Mutating a nanobody against an ArsR family transcriptional regulator

The target was an ArsR family transcriptional regulator, possibly a single domain of the full protein. Its site was largely helical, combining hydrophobic side chains with charged and polar ones. The binder was a 117-residue nanobody, numbered sequentially along its chain rather than by an antibody scheme. All structures and binding outcomes below were computed, not measured.

Target sequence: MPKISTEKKDKIKEQIIFYLYSIFPKQIFTSDIAKELARDEEFIKDLLRDLEKNELVVKIKKNPQGTEYIRRSRWRISNKAHEIYQRSQKKSFTSEDI

Starting nanobody: QVQLVESGGGLVQSGDSLRLSCTASGRIISFFNVGWYRQAPGKRRELVADISRDGSTTYADSVKGRFTISRDNTKDTVYLQMNSLKPEDTAVYYCNARIRVLGIDYWGKGTQVTVSS

Predicted structure:
């Protein structure tokens, strides 16, 4: 299988961001993201690492009980990325400012 | 809403240097890929220099070796250093900031650079 183009990777990253934005502040496993997008889990993991490098998502290292227990990674959109994205969406969803 | 602010333009002599700065409201410029564009009267807006979030740079052939784009994330600012300015560099210079995976593309209002002989 040839490697997926940068353009296609960016489109799938947009889908990841949109999904994580829609469930914010919920944390979700890599496997659940992969299932939602119907993509290979290792491929989704690579895209998530790229998004994390750019500080657009955060990896959660602790389990829900607060103990440090890392066997699977959970993810959410970063607070700053959520703020930036939310500001960009306001003109799309409101007419009060027209 | 995000507002980009350019600064550092002005009137200078041929051979002089100027440094342009670009910032964004909310101190968020470090999240963006940033480009400088310019538009001279009667001409199309053209890319001058671009810096990605990871530091990779691209330059128009007409400015290579004279202009340098850089970012300082500690100051939340992107710079365009313009050396050896020529009259043909006269234009309004615009900052453009993008986050592709968020569908974001913002433009500043521009800053005038005028280079006299």

Every mutation was in the binder, and each round was built on and compared with the best design so far.

Round 1. F31Y and F32L, in CDR1, were predicted to impair binding severely. Binder Phe31 had rested against target Glu55, Lys80 and Ile84, while Phe32 only grazed Ile84. With a hydroxyl added at one position and a ring removed at the other, the variant could not be placed reliably, and neither mutation could be singled out.

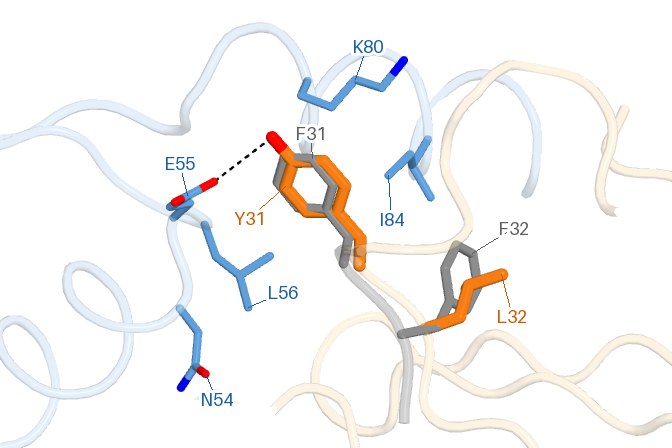
F31Y and F32L near target Glu55, Lys80 and Ile84, with old side chains gray, new ones orange and target residues blue. The close-ups each come from a single predicted structure, whose polar contacts are dashed; the text goes by what most predictions agree on, which may be fewer bonds.

Round 2. F31A in CDR1 and I99V in CDR3 were strongly disfavored by the calculation. Binder Phe31 and Ile99 had both touched target Ile84, and the variant had no dependable binding mode. Shortening both side chains may have left too little nonpolar surface against that residue.

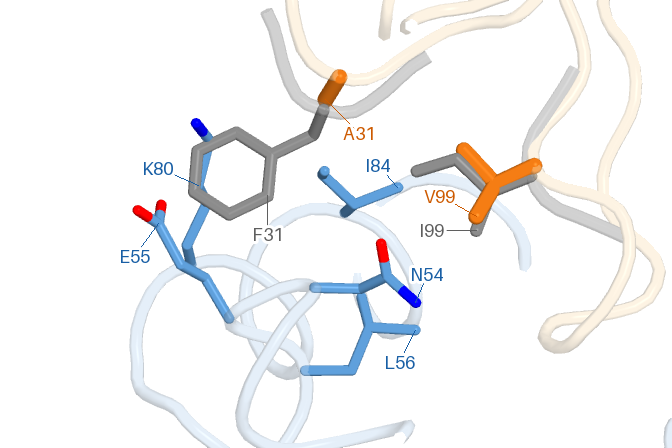
F31A and I99V near target Glu55, Lys80 and Ile84.

Round 3. I99F alone made the nanobody much less likely to bind, by the model. The contact of binder Ile99 with target Ile84 gave way to an uncertain complex. A rigid aromatic ring perhaps did not fit the space that held the branched aliphatic chain.

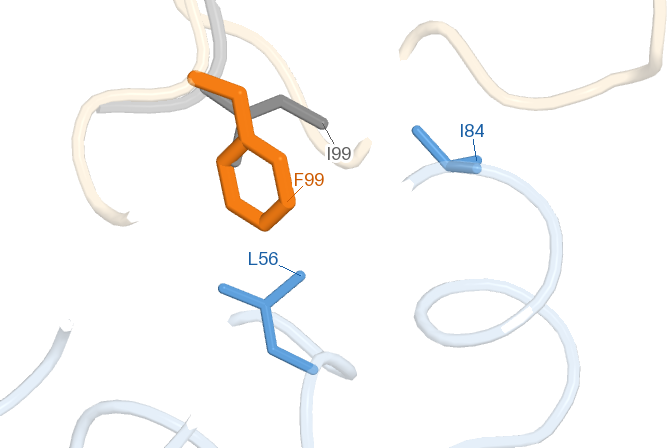
I99F, overlaid on the earlier pose, beside target Leu56 and Ile84.

Round 4. V101R and L102F, in CDR3, were expected to reduce affinity sharply. Binder Val101 had lain against target Lys13, and Leu102 against Ile17 and Tyr85. No reliable pose emerged. A positive charge near the lysine or the bulkier ring could have been responsible.

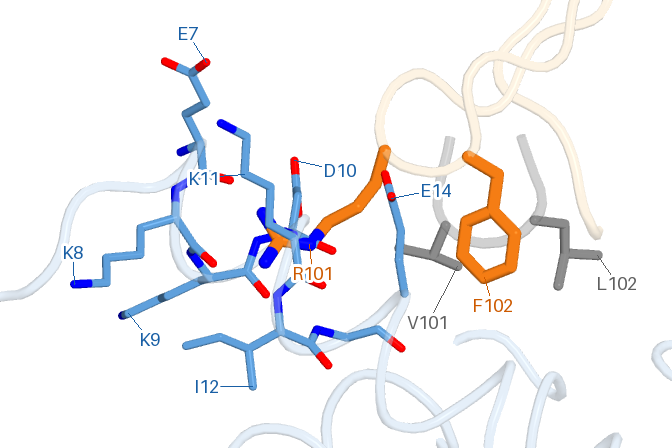
V101R and L102F, overlaid on the earlier pose, with target Asp10, Lys13 and Glu14.

Round 5. I104A and Y106F, in CDR3, were predicted to improve binding and were carried forward. Binder Ile104 had pressed against target Ile84 and Ser88, which Ala104 only brushed. Tyr106 had skimmed Ser88, and Phe106 lightly reached Ile84 and Arg87 as well. Binder Phe32 also settled against target Ile84, and Leu102 against Ala81. The trimmed side chains may have let their neighbors sit closer, although their separate effects were unknown.

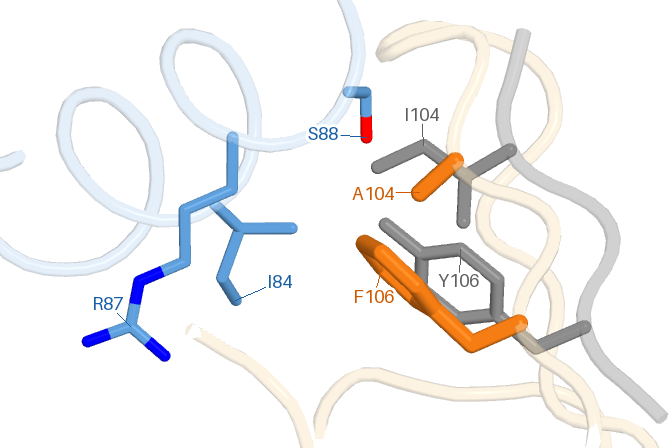
I104A and Y106F near target Ile84, Arg87 and Ser88.

Round 6. L102R, in CDR3, was predicted to be very harmful. Binder Leu102 had nestled among target Ile17, Ala81, Ile84 and Tyr85, whereas the arginine variant found no convincing position. This largely hydrophobic pocket probably could not offset the cost of burying a charge.

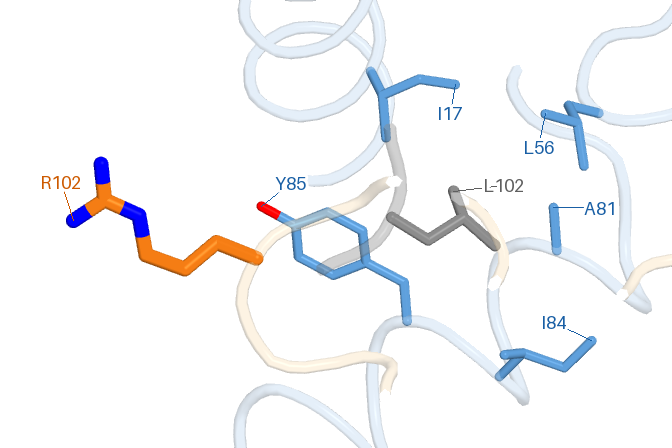
L102R, overlaid on the earlier pose, among target Ile17, Ala81, Ile84 and Tyr85.

Round 7. The calculation heavily disfavored I28P with F31Y in CDR1. Binder Ile28 had contacted target Lys80 and Ile84, and Phe31 had covered these along with Glu55 and Leu56. The variant's placement was unresolved. Proline restricts the backbone and may have distorted the loop, but this round did not separate the mutations.

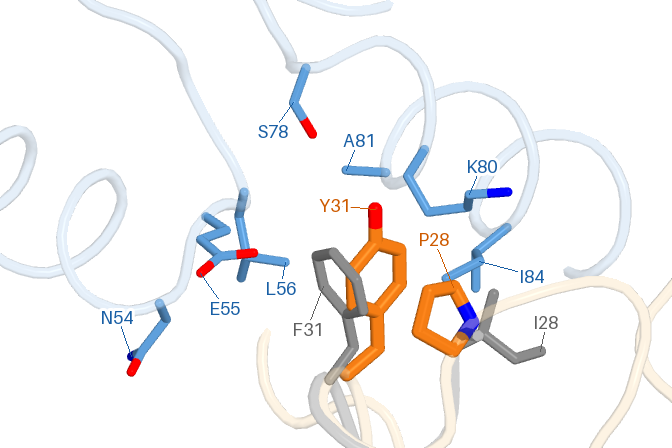
I28P and F31Y, overlaid on the earlier pose, near target Glu55, Lys80 and Ile84.

Round 8. V101I, in CDR3, was expected to reduce affinity. Binder Val101 had touched target Asp10, Lys13 and Glu14. Isoleucine left Asp10, kept the others and extended to Ile17, Leu51 and Leu56. These added hydrophobic contacts looked suitable and did not explain the outcome.

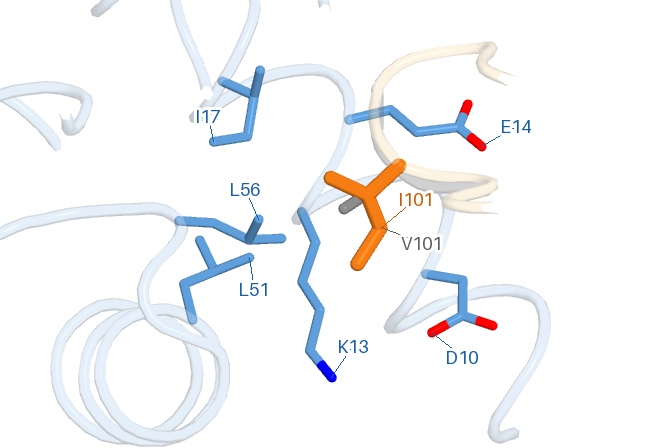
V101I near target Lys13, Glu14, Ile17, Leu51 and Leu56.

Round 9. With A104S and F106L in CDR3, the nanobody was far less likely to bind, by the model. Binder Ala104 and Phe106 had made only light contact around target Ile84 and Ser88, yet the variant could not be positioned with confidence. The added hydroxyl or the missing ring may have unsettled the loop itself.

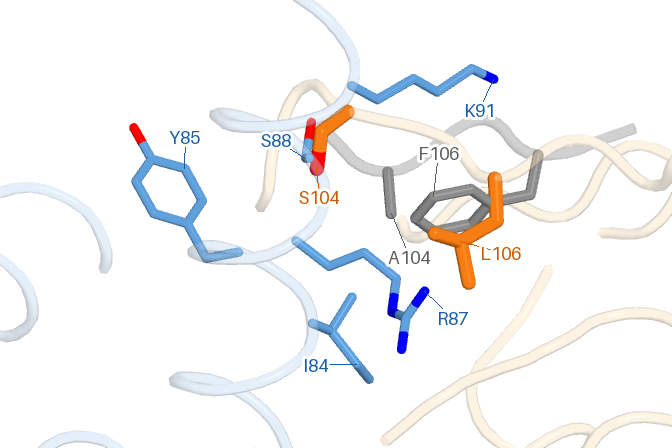
A104S and F106L near target Ile84, Arg87 and Ser88.

Round 10. L102N was predicted to impair binding greatly. Binder Leu102 had filled the space between target Ile17, Ala81, Ile84 and Tyr85, and no trustworthy complex was obtained with asparagine. Because asparagine is neutral and near leucine in size, the pocket appeared to reject polarity as well as charge.

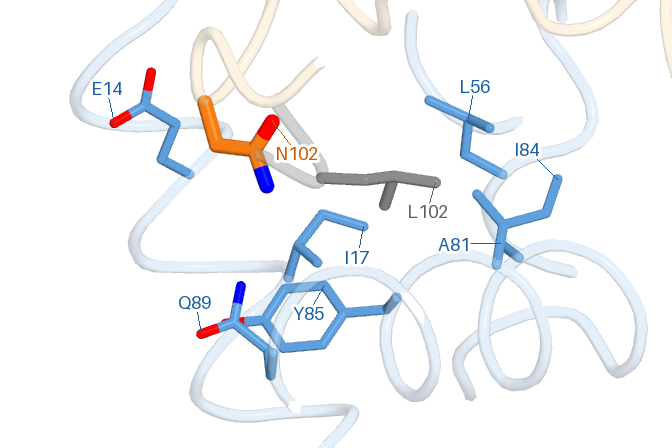
L102N, overlaid on the earlier pose, among target Ile17, Ala81, Ile84 and Tyr85.

Round 11. A large drop in affinity was expected from V101L and F106W in CDR3. Binder Val101 had met target Asp10, Lys13 and Glu14, while Phe106 skirted Ile84, Arg87 and Ser88. The variant lacked a well-defined pose. Both replacements were larger, so crowding at either position was plausible.

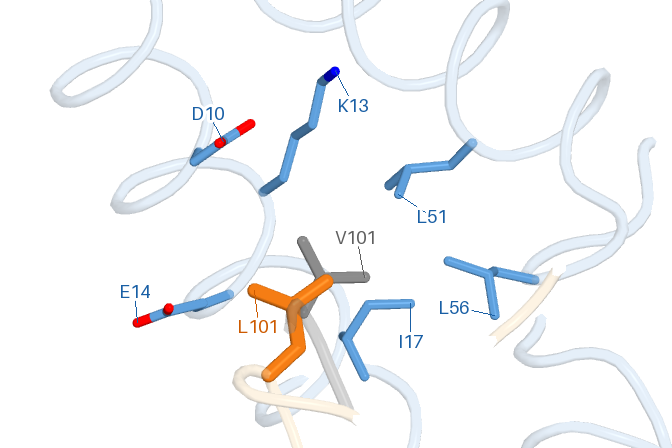
V101L near target Lys13, Glu14, Ile17 and Leu56.

Round 12. F31Y alone was predicted to be harmless but no improvement, and was not kept. Binder Tyr31 retained the phenylalanine's contacts with target Glu55, Lys80 and Ile84, though not Leu56. The shared aromatic ring apparently sufficed, which pointed to I28P as the likelier cause of the loss in round 7.

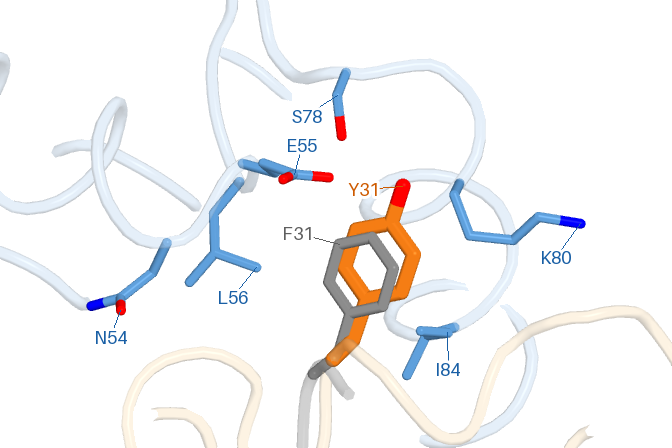
F31Y near target Glu55, Leu56, Lys80 and Ile84.

Round 13. F31R was disfavored by the calculation. Binder Arg31 formed a salt bridge with target Glu55 and still touched Lys80, but gave up the ring's contacts with Leu56 and Ile84. Binder Arg53 also lost its hydrogen bond to the backbone of target Asn54, and Ile99 parted from Ile84. The new charge pair seemed a poor exchange for aromatic packing.

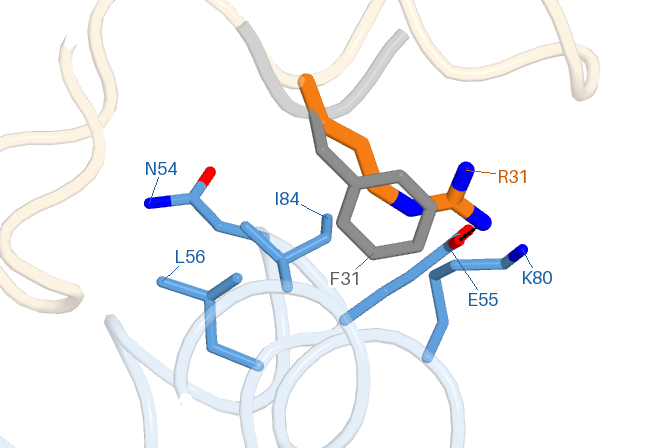
F31R near target Asn54, Glu55, Lys80 and Ile84.

Round 14. R53G in CDR2 and F106T in CDR3 were predicted to be highly harmful. Binder Arg53 had hydrogen-bonded to both the backbone and side chain of target Asn54, and Phe106 had lain lightly along Ile84, Arg87 and Ser88. The model could not settle on a complex. Removing either the polar anchor or the ring might have accounted for this.

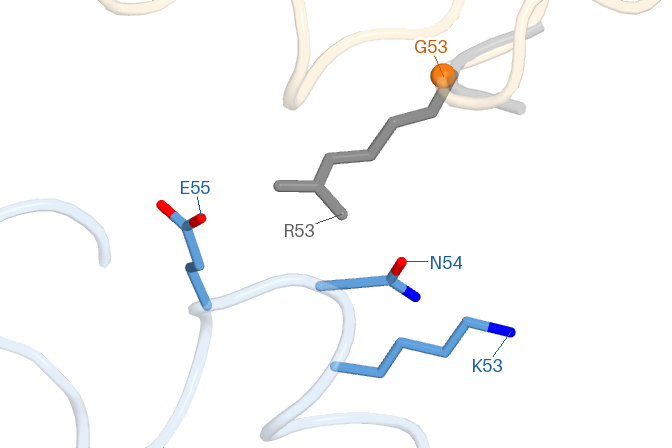
R53G, overlaid on the earlier pose, beside target Lys53, Asn54 and Glu55.

Round 15. G103R, in CDR3, was expected to enhance affinity and was retained. Binder Gly103 had scarcely met target Ser88. Arg103 formed a salt bridge with target Glu14 and hydrogen-bonded through its backbone to Ser88, while the bridge between binder Arg100 and target Asp10 was lost. The gain may have come from the charge pair, or from steadying the loop by replacing a flexible glycine.

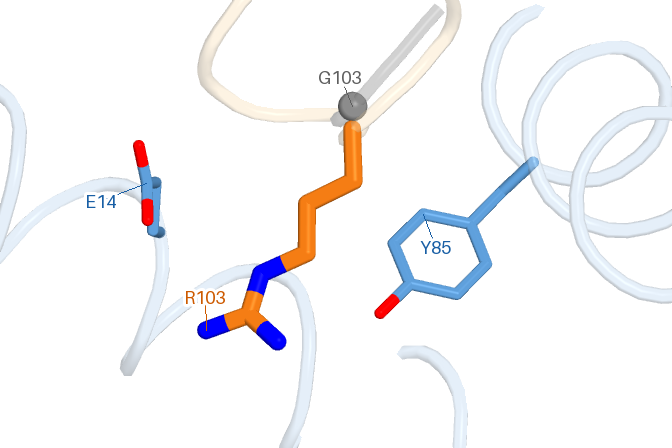
G103R near target Glu14 and Tyr85.

Round 16. V101A and R103L together were predicted to leave binding about the same and were not adopted. Binder Val101 had rested on target Lys13 and Glu14, which Ala101 only brushed. Leu103 traded the Glu14 salt bridge for packing and kept the backbone bond to Ser88. Binder Arg100 regained target Asp10 and Ile99 reached Leu56, but Phe31 left Glu55 and Leu56, and Gly26 lost a backbone bond to Lys80. These shifts may have balanced, and the charge at position 103 appeared replaceable.

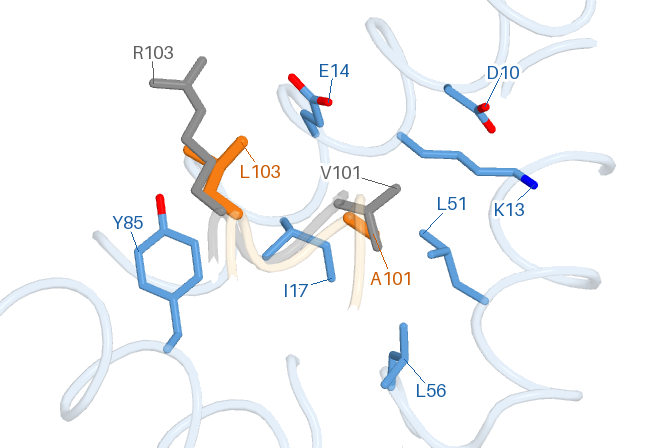
V101A and R103L near target Lys13, Glu14 and Tyr85.

Round 17. L102T left the nanobody much less likely to bind, by the model. Leucine's fit against target Ile17, Ala81, Ile84 and Tyr85 was replaced by an indeterminate pose. Threonine is shorter and carries a hydroxyl, so the result again suggested a need for a fully nonpolar side chain.

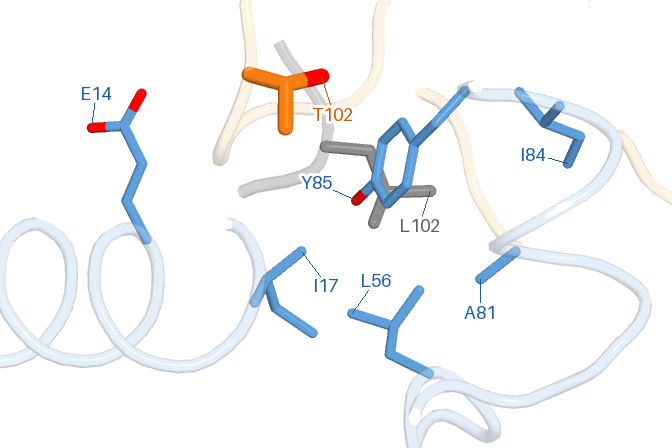
L102T, overlaid on the earlier pose, among target Ile17, Ala81, Ile84 and Tyr85.

Round 18. A104V, in CDR3, was predicted to impair binding. Binder Val104 sat more firmly on target Ile84 than alanine had, and the bridge from Arg100 to target Asp10 returned. However, binder Gly26 and Arg103 lost their backbone bonds to target Lys80 and Ser88, respectively, and Phe106 came away from Arg87. The extra bulk may have propped the loop off the helix.

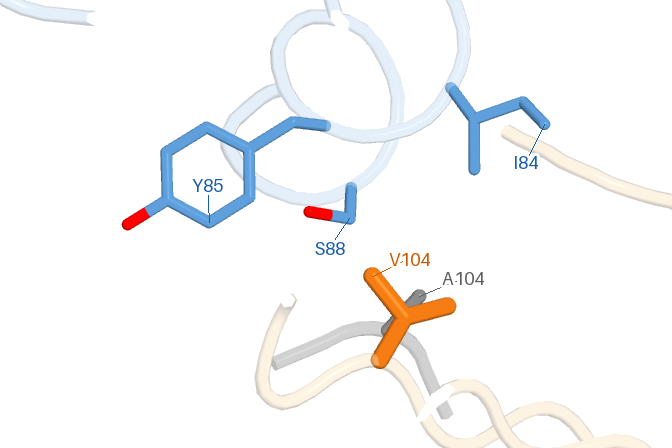
A104V near target Ile84, Tyr85 and Ser88.

Round 19. F32L in CDR1 and V101I in CDR3 were favored by the calculation and were kept. Binder Leu32 only grazed target Ile84, where phenylalanine had sat firmly, while Ile101 added Ile17 and Leu56 to valine's contacts with Lys13 and Glu14. Binder Ser25 gained a backbone bond to target Arg87, Leu102 reached Leu56, and Arg103 leaned on Tyr85. Contacts of binder Ile28 with target Lys80, Phe31 with Leu56, and Arg53 with Asn54 loosened. Both mutations had appeared in disfavored variants, so their value probably depended on each other or on the surrounding sequence.

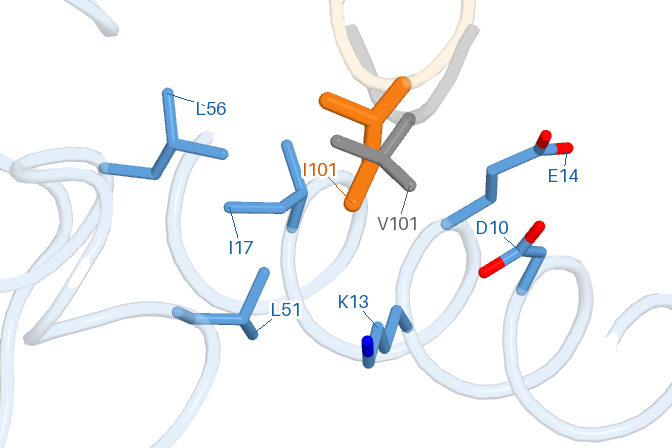
V101I near target Lys13, Glu14, Ile17 and Leu56.

The round 19 design was the best overall, carrying F32L, V101I, G103R, I104A and Y106F. It was predicted to bind far better than the starting nanobody, with a confidently modelled interface.

Final nanobody: QVQLVESGGGLVQSGDSLRLSCTASGRIISFLNVGWYRQAPGKRRELVADISRDGSTTYADSVKGRFTISRDNTKDTVYLQMNSLKPEDTAVYYCNARIRILRADFWGKGTQVTVSS

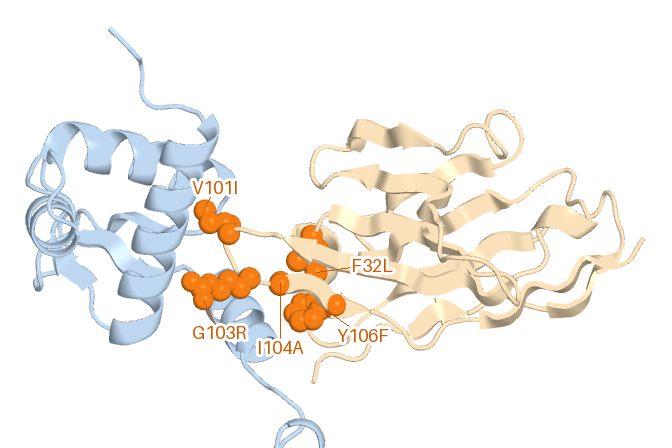
The final complex, with the target pale blue, the binder pale orange and side chains that differ from the start as orange spheres.

The predictions favored a hydrophobic core centered on target Ile84. Binder Leu102 occupied the adjoining pocket, finally touching target Leu56, Ala81, Ile84 and Tyr85, and every charged or polar replacement was strongly disfavored. Binder position 31 suited an aromatic ring, phenylalanine or tyrosine, across target Glu55, Lys80 and Ile84. Binder Ile28 and Phe106 also covered Ile84, while position 104 did best with a small alanine. Isoleucine at 101 reached toward target Ile17 and Leu56, but was favored only alongside Leu32 and Arg103.

Polar contacts surrounded this core in the final model. Binder Arg53 engaged target Asn54 and Glu55, and Arg100 had taken over the salt bridge to Glu14. The backbones of binder Ser25 and Gly26 bonded to target Arg87 and Lys80, respectively, and those of Leu102 and Arg103 to Ser88. Position 103 appeared to accept arginine or leucine in place of glycine. The calculations argued against polarity at 102, phenylalanine at 99, added bulk at 104, probably proline at 28, and trading the ring at 31 for a salt bridge.